Antibody variants against an IS110 family transposase

The target is an IS110 family transposase from Coxiella burnetii.

Target sequence: MDPPLKDGVIMRQHRISIFKKRRRSMKDIKILGVDIAKDVFQLCGIDEWGEVIYTRRVKRAQYVSTVASLKVGCVVMEACGGANHWYRTFMGMGIPTQLISPQHVKPYVKSNKNDRNDAQAIAEAASRASMRF

Starting antibody Fv, numbered sequentially along each chain: VH: EVQLVQSGAEVKKPGSSVKVSCKASGGSISNSVISWVRQAPGQGLEWMGGIFPIPGITNYAQKFQGRVTITADESTSTAYMELSSLRSEDTAVYYCARHSFDRSDGSGGDASWGQGTLVTVSS VL: NFMLTQPHSVSESPGKTVTISCTRSSGDIDLWSVYWYQQRPGSAPTTVIYRDDERPSGVPDRFSGSIDSSSNSASLTISGLKTEDEADYYCQSVEEGSLRFVFGGGTKLTVL

Modelled complex:
Amino acid sequence: MDPPLKDGVIMRQHRISIFKKRRRSMKDIKILGVDIAKDVFQLCGIDEWGEVIYTRRVKRAQYVSTVASLKVGCVVMEACGGANHWYRTFMGMGIPTQLISPQHVKPYVKSNKNDRNDAQAIAEAASRASMRF
Amino acid sequence: EVQLVQSGAEVKKPGSSVKVSCKASGGSISNSVISWVRQAPGQGLEWMGGIFPIPGITNYAQKFQGRVTITADESTSTAYMELSSLRSEDTAVYYCARHSFDRSDGSGGDASWGQGTLVTVSS
Amino acid sequence: NFMLTQPHSVSESPGKTVTISCTRSSGDIDLWSVYWYQQRPGSAPTTVIYRDDERPSGVPDRFSGSIDSSSNSASLTISGLKTEDEADYYCQSVEEGSLRFVFGGGTKLTVL
Repeated sequence: MDPPLKDGVIMRQHRISIFKKRRRSMKDIKILGVDIAKDVFQLCGIDEWGEVIYTRRVKRAQYVSTVASLKVGCVVMEACGGANHWYRTFMGMGIPTQLISPQHVKPYVKSNKNDRNDAQAIAEAASRASMRF
Repeated sequence: EVQLVQSGAEVKKPGSSVKVSCKASGGSISNSVISWVRQAPGQGLEWMGGIFPIPGITNYAQKFQGRVTITADESTSTAYMELSSLRSEDTAVYYCARHSFDRSDGSGGDASWGQGTLVTVSS
Repeated sequence: NFMLTQPHSVSESPGKTVTISCTRSSGDIDLWSVYWYQQRPGSAPTTVIYRDDERPSGVPDRFSGSIDSSSNSASLTISGLKTEDEADYYCQSVEEGSLRFVFGGGTKLTVL
């Protein structure tokens, strides 16, 4: 996977969005990556530029209400044992949701030394998939 | 547009219960949260609780925990709020409100209100 | 838990512009949708702004909403004030991780 930019030239434009006020952050959660677990779920919301704008650990009992309260374009979970239940729940609520294979997530776990959050890897992988032709 | 129509006004004695209905027309309640909000005479809006009709998850304000029950029947697009052990300070107009979830196509996120139900609690 | 603080009242003349503030005490205001409700005496609330700055069908474009992240506040701006705008205005947001709505205390707008 290649980074698309020759960044030294355009970094000012992309970093301006980082320094701007966060007025649009809730409208800008394009993908919410969720690392499903038994009791505690990890959430990572990214905007249309791939920037992380939301992170949270939530208990299982608060998962649905947390997701429903967020301005989210799509919820993405790794396809694993419990994920089908949540997929059906959110789709029944009209909340767009996708399952992504673990093999597509794996490369994003290693791409950032500070990225120990599987939810972020899920969100990044989904962002890359949504850009394909 | 989704319209919310509530049941009519009620006069109740202290210690009794009231159950108010809120029927949605022109859309489903499954893609939304239904909230109950009350307003005592001359006062502001006070959130009592809410429900996701799918999958039936509720949350109640601490003040009303143990006295309020919120339910929904998705097949009839109707939500209910029951308040028990009524006191004179429960005299208020009770509103339902519907907030639809944001969707990926940029739609949703709108909110609509019922007309209100006056509940008068008097001895 | 957080609070939304609004001025108790504002007044302004017909044709002028008024701004009503709504300040969130904790948590980022721009992470959660802000709603604005108008309530005329004896009537139910009606939505004039949702998603921070969106107008429902039928709400005139002289109503606008905005967010100021630096002051952690939302604003409702009403330009070209009309006497029919005289009402109570409430802002509302959501507590993270719950269904709990938080309303501001309300602002009485008087149009003189």

All structures and binding outcomes here are computer predictions, not measurements.

Step 1 makes heavy R103V + light S33P in the starting design, our first parent. Heavy Arg103 only grazes target Gly94, and light Ser33 lies just within reach of target Lys71. The variant is predicted to bind more weakly, so the parent stays. It has no reliable pose, and neither substitution can be blamed individually.

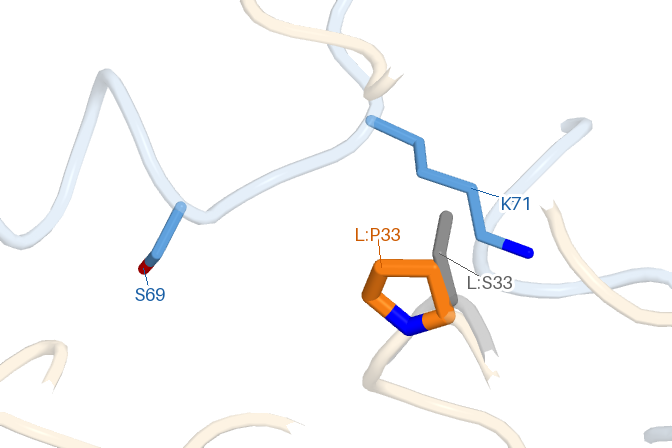
Light S33P overlaid on the parent's pose near target Ser69 and Lys71, with the old side chain gray, the new one orange and target residues blue. Only one of the repeated predictions is pictured each time, with dashes for its possible hydrogen bonds; the description keeps to bonds found in a majority of the models.

Step 2 changes that serine beside target Lys71 alone, with light S33D. Against the parent, predicted binding is weaker. An acid near a lysine might seem a natural match, but no dependable pose emerges to show a pairing or explain the loss.

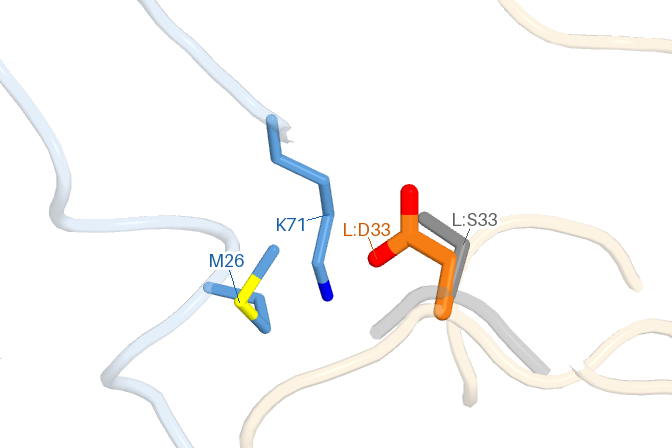
Light S33D overlaid on the parent's pose, with target Met26 and Lys71.

Step 3 is light D30G, in CDR-L1, where the aspartate brushes target Ser25 and Met26. So, variant versus parent: the variant is predicted to bind far tighter, and it becomes the parent. The backbone of light Gly30 hydrogen-bonds to target Lys71, while heavy Pro55 leaves target Thr89. Glycine permits backbone angles that other residues resist, which may help this version of the loop settle against the target.

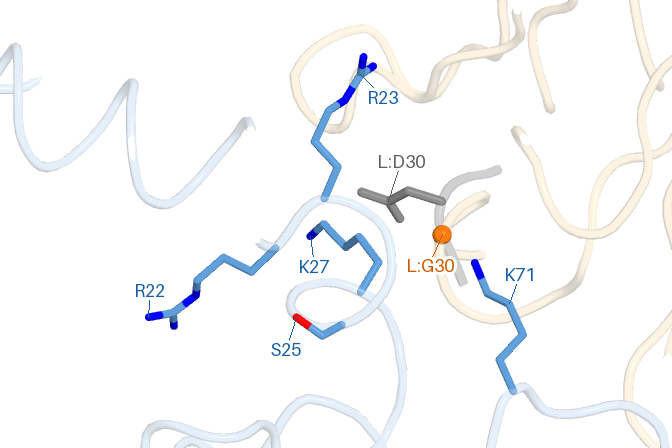
Light D30G, with target Arg22, Arg23, Ser25, Lys27 and Lys71.

Step 4 tries light S33Q, at a serine still in only faint contact with target Lys71. The expected effect on affinity is strongly detrimental, and the serine stays. There is no trustworthy pose to inspect. Since a neutral amide fares badly as well as an acid, charge alone is an unlikely explanation; the loop may need serine's small size and backbone preferences.

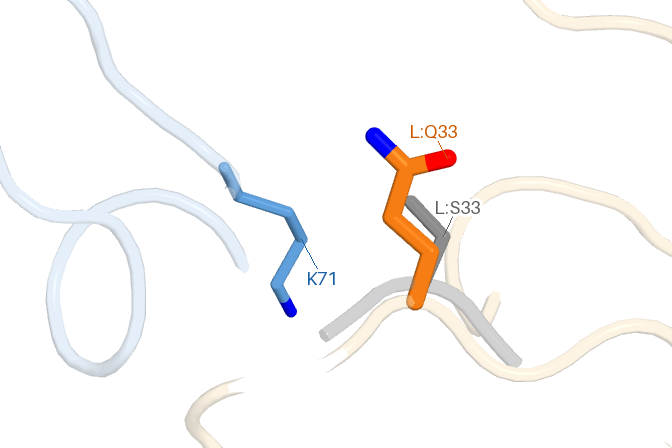
Light S33Q overlaid on the parent's pose, with target Lys71.

Step 5 combines light L31V + light S98A. Light Leu31 rests against target Ile29 and Tyr54 and shares a backbone hydrogen bond with target Lys71, while light Ser98 skims target Ser65. The pair greatly reduces predicted affinity and is dropped. The variant cannot be placed with confidence. The shorter, branched valine may fail to fill leucine's space, though the alanine could also contribute.

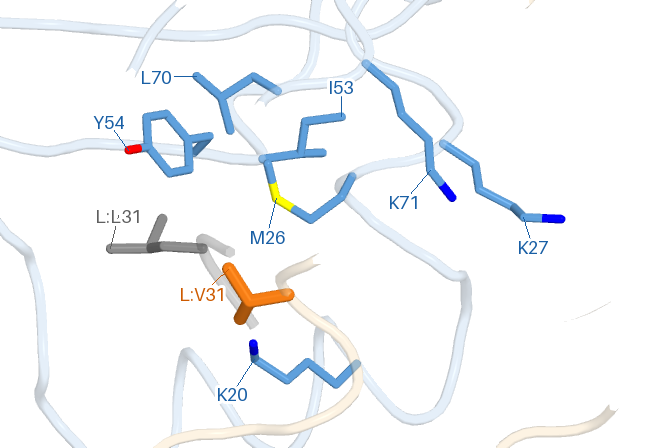
Light L31V, with target residues including Lys27, Tyr54, Leu70 and Lys71.

Step 6 is light W32L. The tryptophan lies against target Ser69 and Leu70 and hydrogen-bonds to that serine. According to the structural model, the substitution increases binding, and it is carried forward. Leucine loses the hydrogen bond but keeps the packing. Light Leu31 now reaches target Lys27, and the backbone of light Gly97 hydrogen-bonds to target Ser69. A smaller hydrophobic side chain probably covers this patch while letting its neighbors approach.

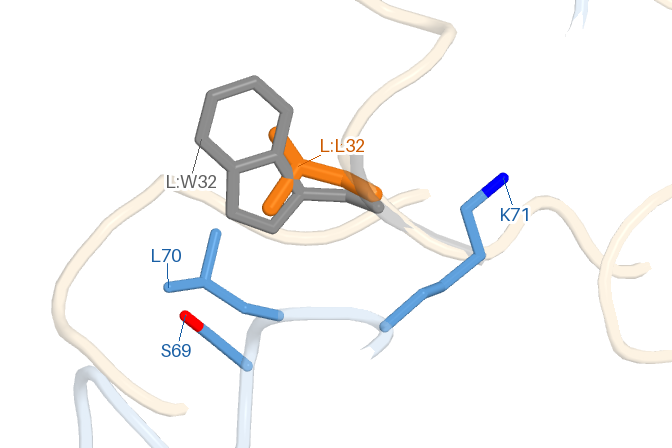
Light W32L, with target Ser69, Leu70 and Lys71.

Step 7 evaluates heavy G56D + light G30D. Heavy Gly56 has no lasting target contact, and light Gly30 bonds through its backbone to target Lys71. This binder is predicted to bind about as strongly as the parent, which is retained. Heavy Asp56 also makes no steady contact. Light Asp30 keeps the backbone bond and forms a salt bridge with target Lys27, packing against it as light Asp28 and Leu31 cease to. Glycine is therefore not always needed here. Its advantage in step 3 may depend on the neighboring tryptophan, since replaced, or the heavy substitution may offset a cost.

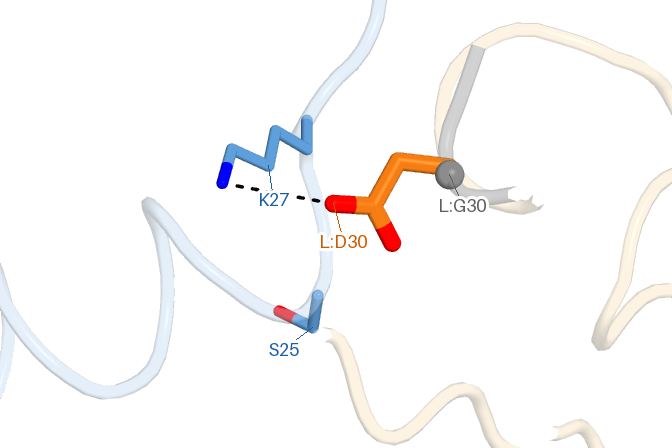
Light G30D, with target Ser25 and Lys27.

Step 8, light D28L, replaces an aspartate that lies against target Lys27 and forms a salt bridge with it. Compared with the parent, modelled binding is weaker. Leucine finds no stable partner, light Gly30 loses its bond to target Lys71, and light Leu31 leaves target Lys27 and Ile29. Added heavy-chain packing does not compensate, suggesting that the charge pair helps hold CDR-L1 in place.

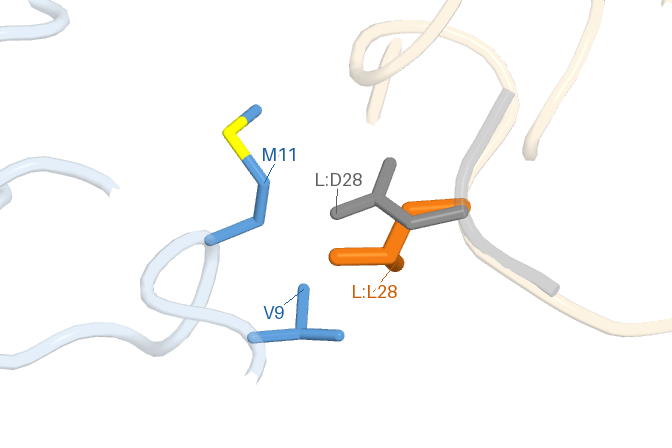
Light D28L, with the parent overlaid on the variant's pose and target Val9 and Met11 drawn.

Step 9 makes light D52E in CDR-L2, where the aspartate touches target Lys71 and pairs with its charge. Set beside the parent, the variant is predicted to bind less tightly. The salt bridge survives and light Glu96 gains packing on target Arg56, but light Leu32 loses target Leu70. Accommodating the longer acid may shift the nearby loop, so even conserving a charge can carry a cost.

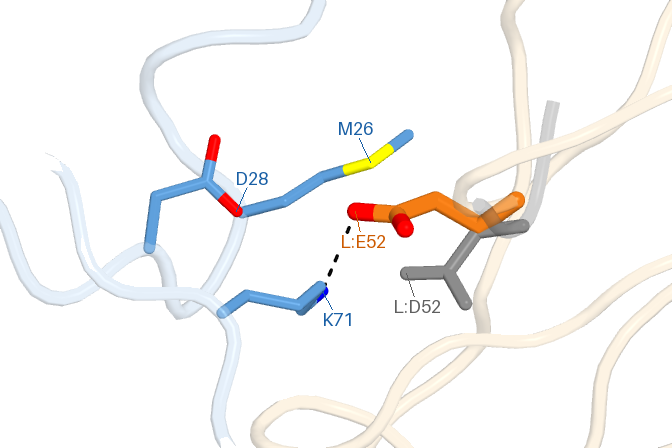
Light D52E, with target Met26, Asp28 and Lys71.

Step 10 pairs heavy F101I + light E96W. Heavy Phe101 lightly contacts target Met93, Gly94 and Ile95. Light Glu96 packs and hydrogen-bonds with target Tyr54 and forms a salt bridge with target Arg56. The computed effect on affinity is severely detrimental, and the parent stands. No reliable pose results. Tryptophan may be too bulky, or isoleucine a poor replacement for the flat ring, but these possibilities cannot be separated.

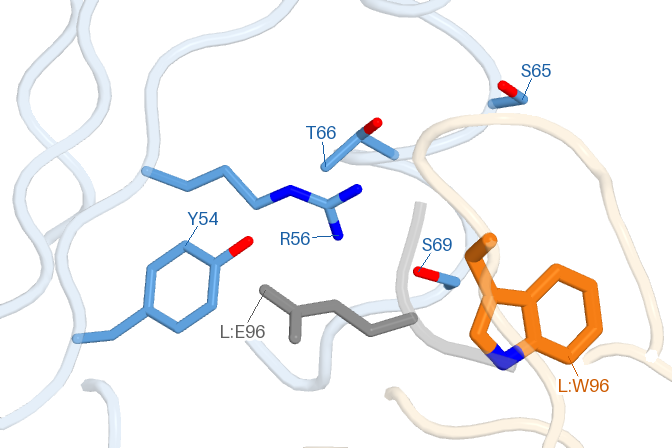
Light E96W, with target Tyr54, Arg56, Ser65, Thr66 and Ser69.

Step 11 pairs heavy D102N + light E96H. Heavy Asp102 sits against target Gly94, and light Glu96 still engages target Tyr54 and Arg56. The substitutions enhance predicted affinity, and both enter the parent. Heavy Asn102 lies against target Lys71. Light His96 keeps the contacts with target Tyr54 and trades the salt bridge for packing on target Arg56. Heavy Ile54, Pro55 and Phe101 gain contact with target Met93, Thr89 and Ala68, respectively, although light Asp28 and Leu31 give up some contacts. A closer heavy-chain fit may explain the gain, which cannot be assigned to either substitution alone.

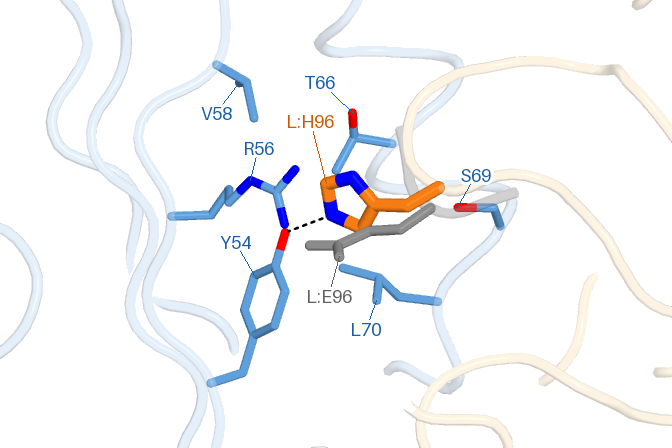
Light E96H, with target residues including Tyr54, Arg56 and Val58.

Step 12 is light D53M, at an aspartate resting on target Met26. In the structural model, this decreases binding, so the aspartate stays. The new methionine meets the same target residue, and the contacts do not explain the loss.

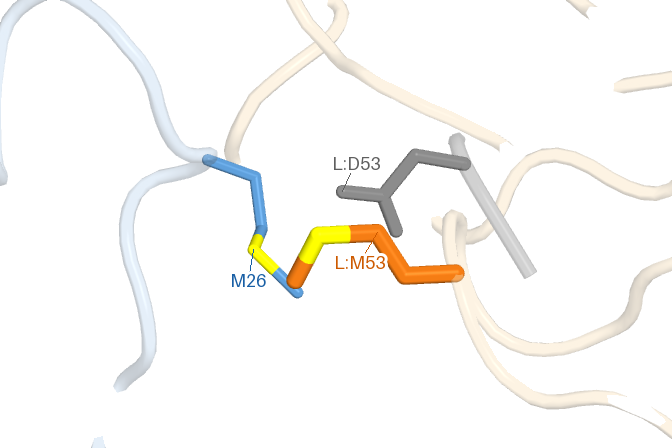
Light D53M, with target Met26.

Step 13 evaluates light L32S, at the leucine covering target Ser69 and Leu70. The variant is expected to bind more weakly than the parent. Serine hydrogen-bonds to the backbone of target Ser69, and other hydrogen bonds appear along the light chain. However, the leucine's packing disappears, along with contacts from heavy Phe52, Ile54 and Pro55. Together with step 6, this suggests that moderate hydrophobic bulk matters more here than hydrogen bonding.

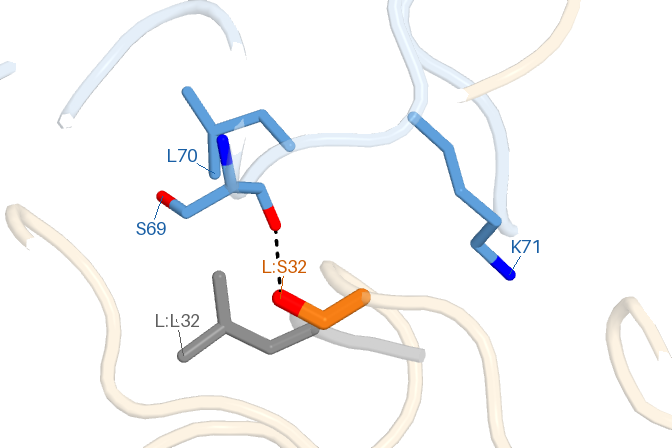
Light L32S, with target Ser69, Leu70 and Lys71.

Step 14 makes light L31E + light G97H. Light Leu31 nestles against target Lys27, Tyr54 and Leu70, while light Gly97 skims the target helix at Gln62, Ser65, Thr66 and Ser69. Versus the parent, predicted binding is far weaker. Light Glu31 forms a salt bridge with target Arg56, and light His97 meets target Arg56, Val58 and Gln62, but light Asp28 and Gly30 lose their bonds to target Lys27. A charge in a largely nonpolar site may draw CDR-L1 out of position, though the histidine may share responsibility.

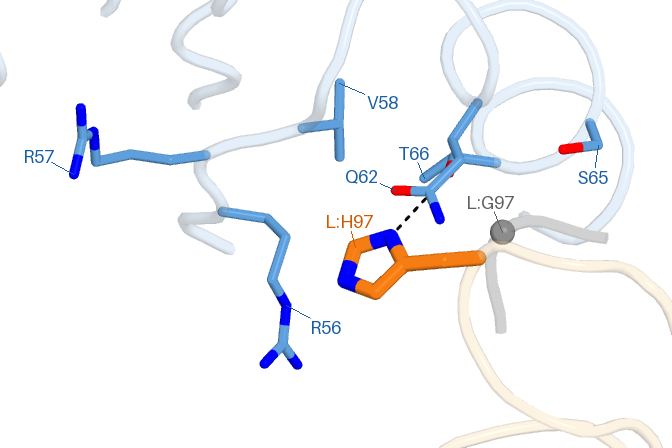
Light G97H, with target residues including Arg56, Val58 and Gln62.

Step 15 combines light D28Q + light L99I. Light Asp28 pairs with target Lys27, and light Leu99 just reaches target Ser65. So, against the parent, the variant is modelled as the weaker binder. Isoleucine keeps the marginal contact, but glutamine has no steady partner, and light Gly30 loses its bonds to target Lys27 and Lys71. Light Arg51 also comes near the like charge of target Lys71. The resemblance to step 8 points toward the missing salt bridge, without clearing the isoleucine.

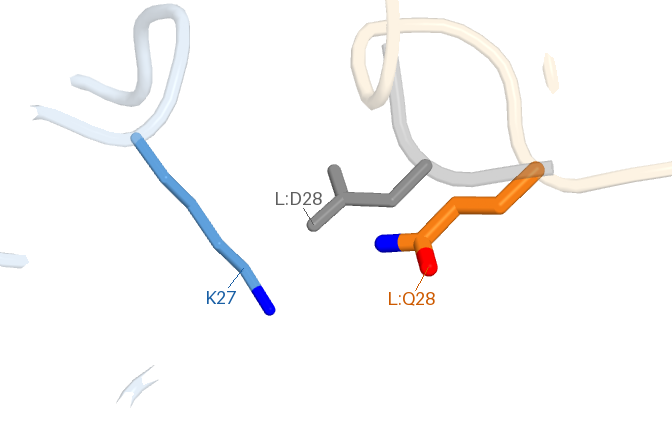
Light D28Q, with target Lys27.

Step 16 is heavy I57L, in CDR-H2, where isoleucine leans on target Val64. Essentially no effect on affinity is expected, and the parent is kept. Leucine only brushes target Ser65, while light Ser33 and Arg51 gain packing on target Lys71. Either the original contact matters little or these gains balance its loss.

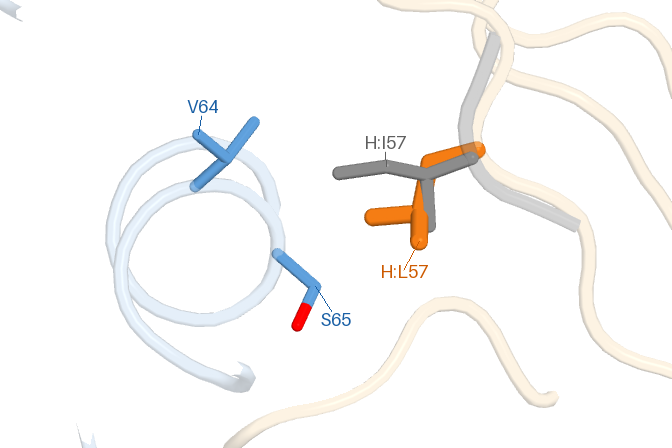
Heavy I57L, with target Val64 and Ser65.

Step 17 makes heavy P55V + heavy R103L. The proline rests on target Thr89 and the arginine on target Pro96. The substitutions reduce predicted affinity and are dropped. Heavy Val55 meets target Val64, and heavy Leu103 keeps target Pro96 while adding a backbone hydrogen bond to target Gly94. Heavy Asn31 and Asn102 gain contacts around target Met93, but heavy Phe52 loses target Ser65 and Ala68, and heavy Ile57 loses target Val64. The new bonds seem not to repay the lost helix packing.

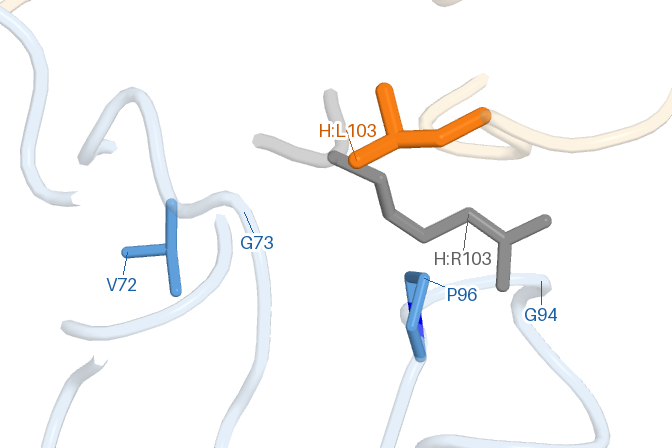
Heavy R103L, with the parent overlaid on the variant's pose and target Val72, Gly73, Gly94 and Pro96 drawn.

The best design overall is the one from step 11, carrying heavy D102N + light D30G + light W32L + light E96H. It has a confidently modelled interface and is predicted to bind far better than the start.

Final sequence: VH: EVQLVQSGAEVKKPGSSVKVSCKASGGSISNSVISWVRQAPGQGLEWMGGIFPIPGITNYAQKFQGRVTITADESTSTAYMELSSLRSEDTAVYYCARHSFNRSDGSGGDASWGQGTLVTVSS VL: NFMLTQPHSVSESPGKTVTISCTRSSGDIGLLSVYWYQQRPGSAPTTVIYRDDERPSGVPDRFSGSIDSSSNSASLTISGLKTEDEADYYCQSVEHGSLRFVFGGGTKLTVL

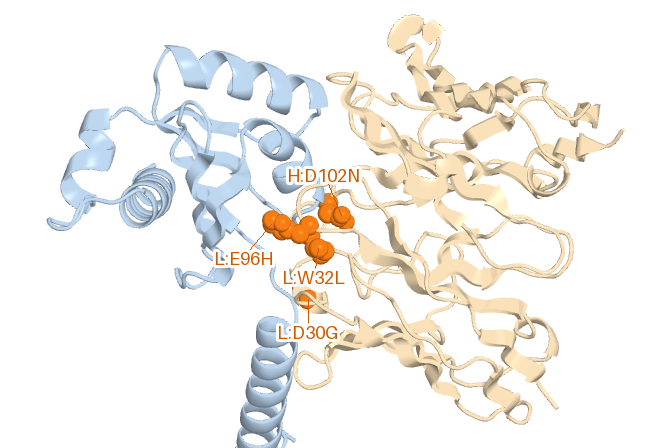
The whole final complex, with the target pale blue, the binder pale orange and side chains that differ from the start as orange spheres.

Against this target, the predictions favor a light chain that combines short acids with compact hydrophobic packing. Light Asp28 pairs with target Lys27, and light Asp52 with target Lys71. Light Leu31 and Leu32 cover target Tyr54, Ser69 and Leu70. Light position 30 bonds through its backbone and suits glycine, although aspartate is tolerated in one combination. Light His96 fits against target Tyr54 and Arg56, with its benefit seen only alongside heavy Asn102.

On the heavy chain, the favored design keeps nonpolar Phe52, Ile54, Pro55 and Phe101 against the target helices bearing Val64, Ala68, Thr89 and Met93, while heavy position 57 accepts isoleucine or leucine. The predictions disfavor removing the acid at light 28, lengthening it at light 52, methionine at light 53, tryptophan or serine at light 32, and the replacements tried for light Ser33. Paired substitutions also argue, less directly, for leaving light Leu31 alone. Overall, they favor preserving this packing over adding polar contacts that displace it.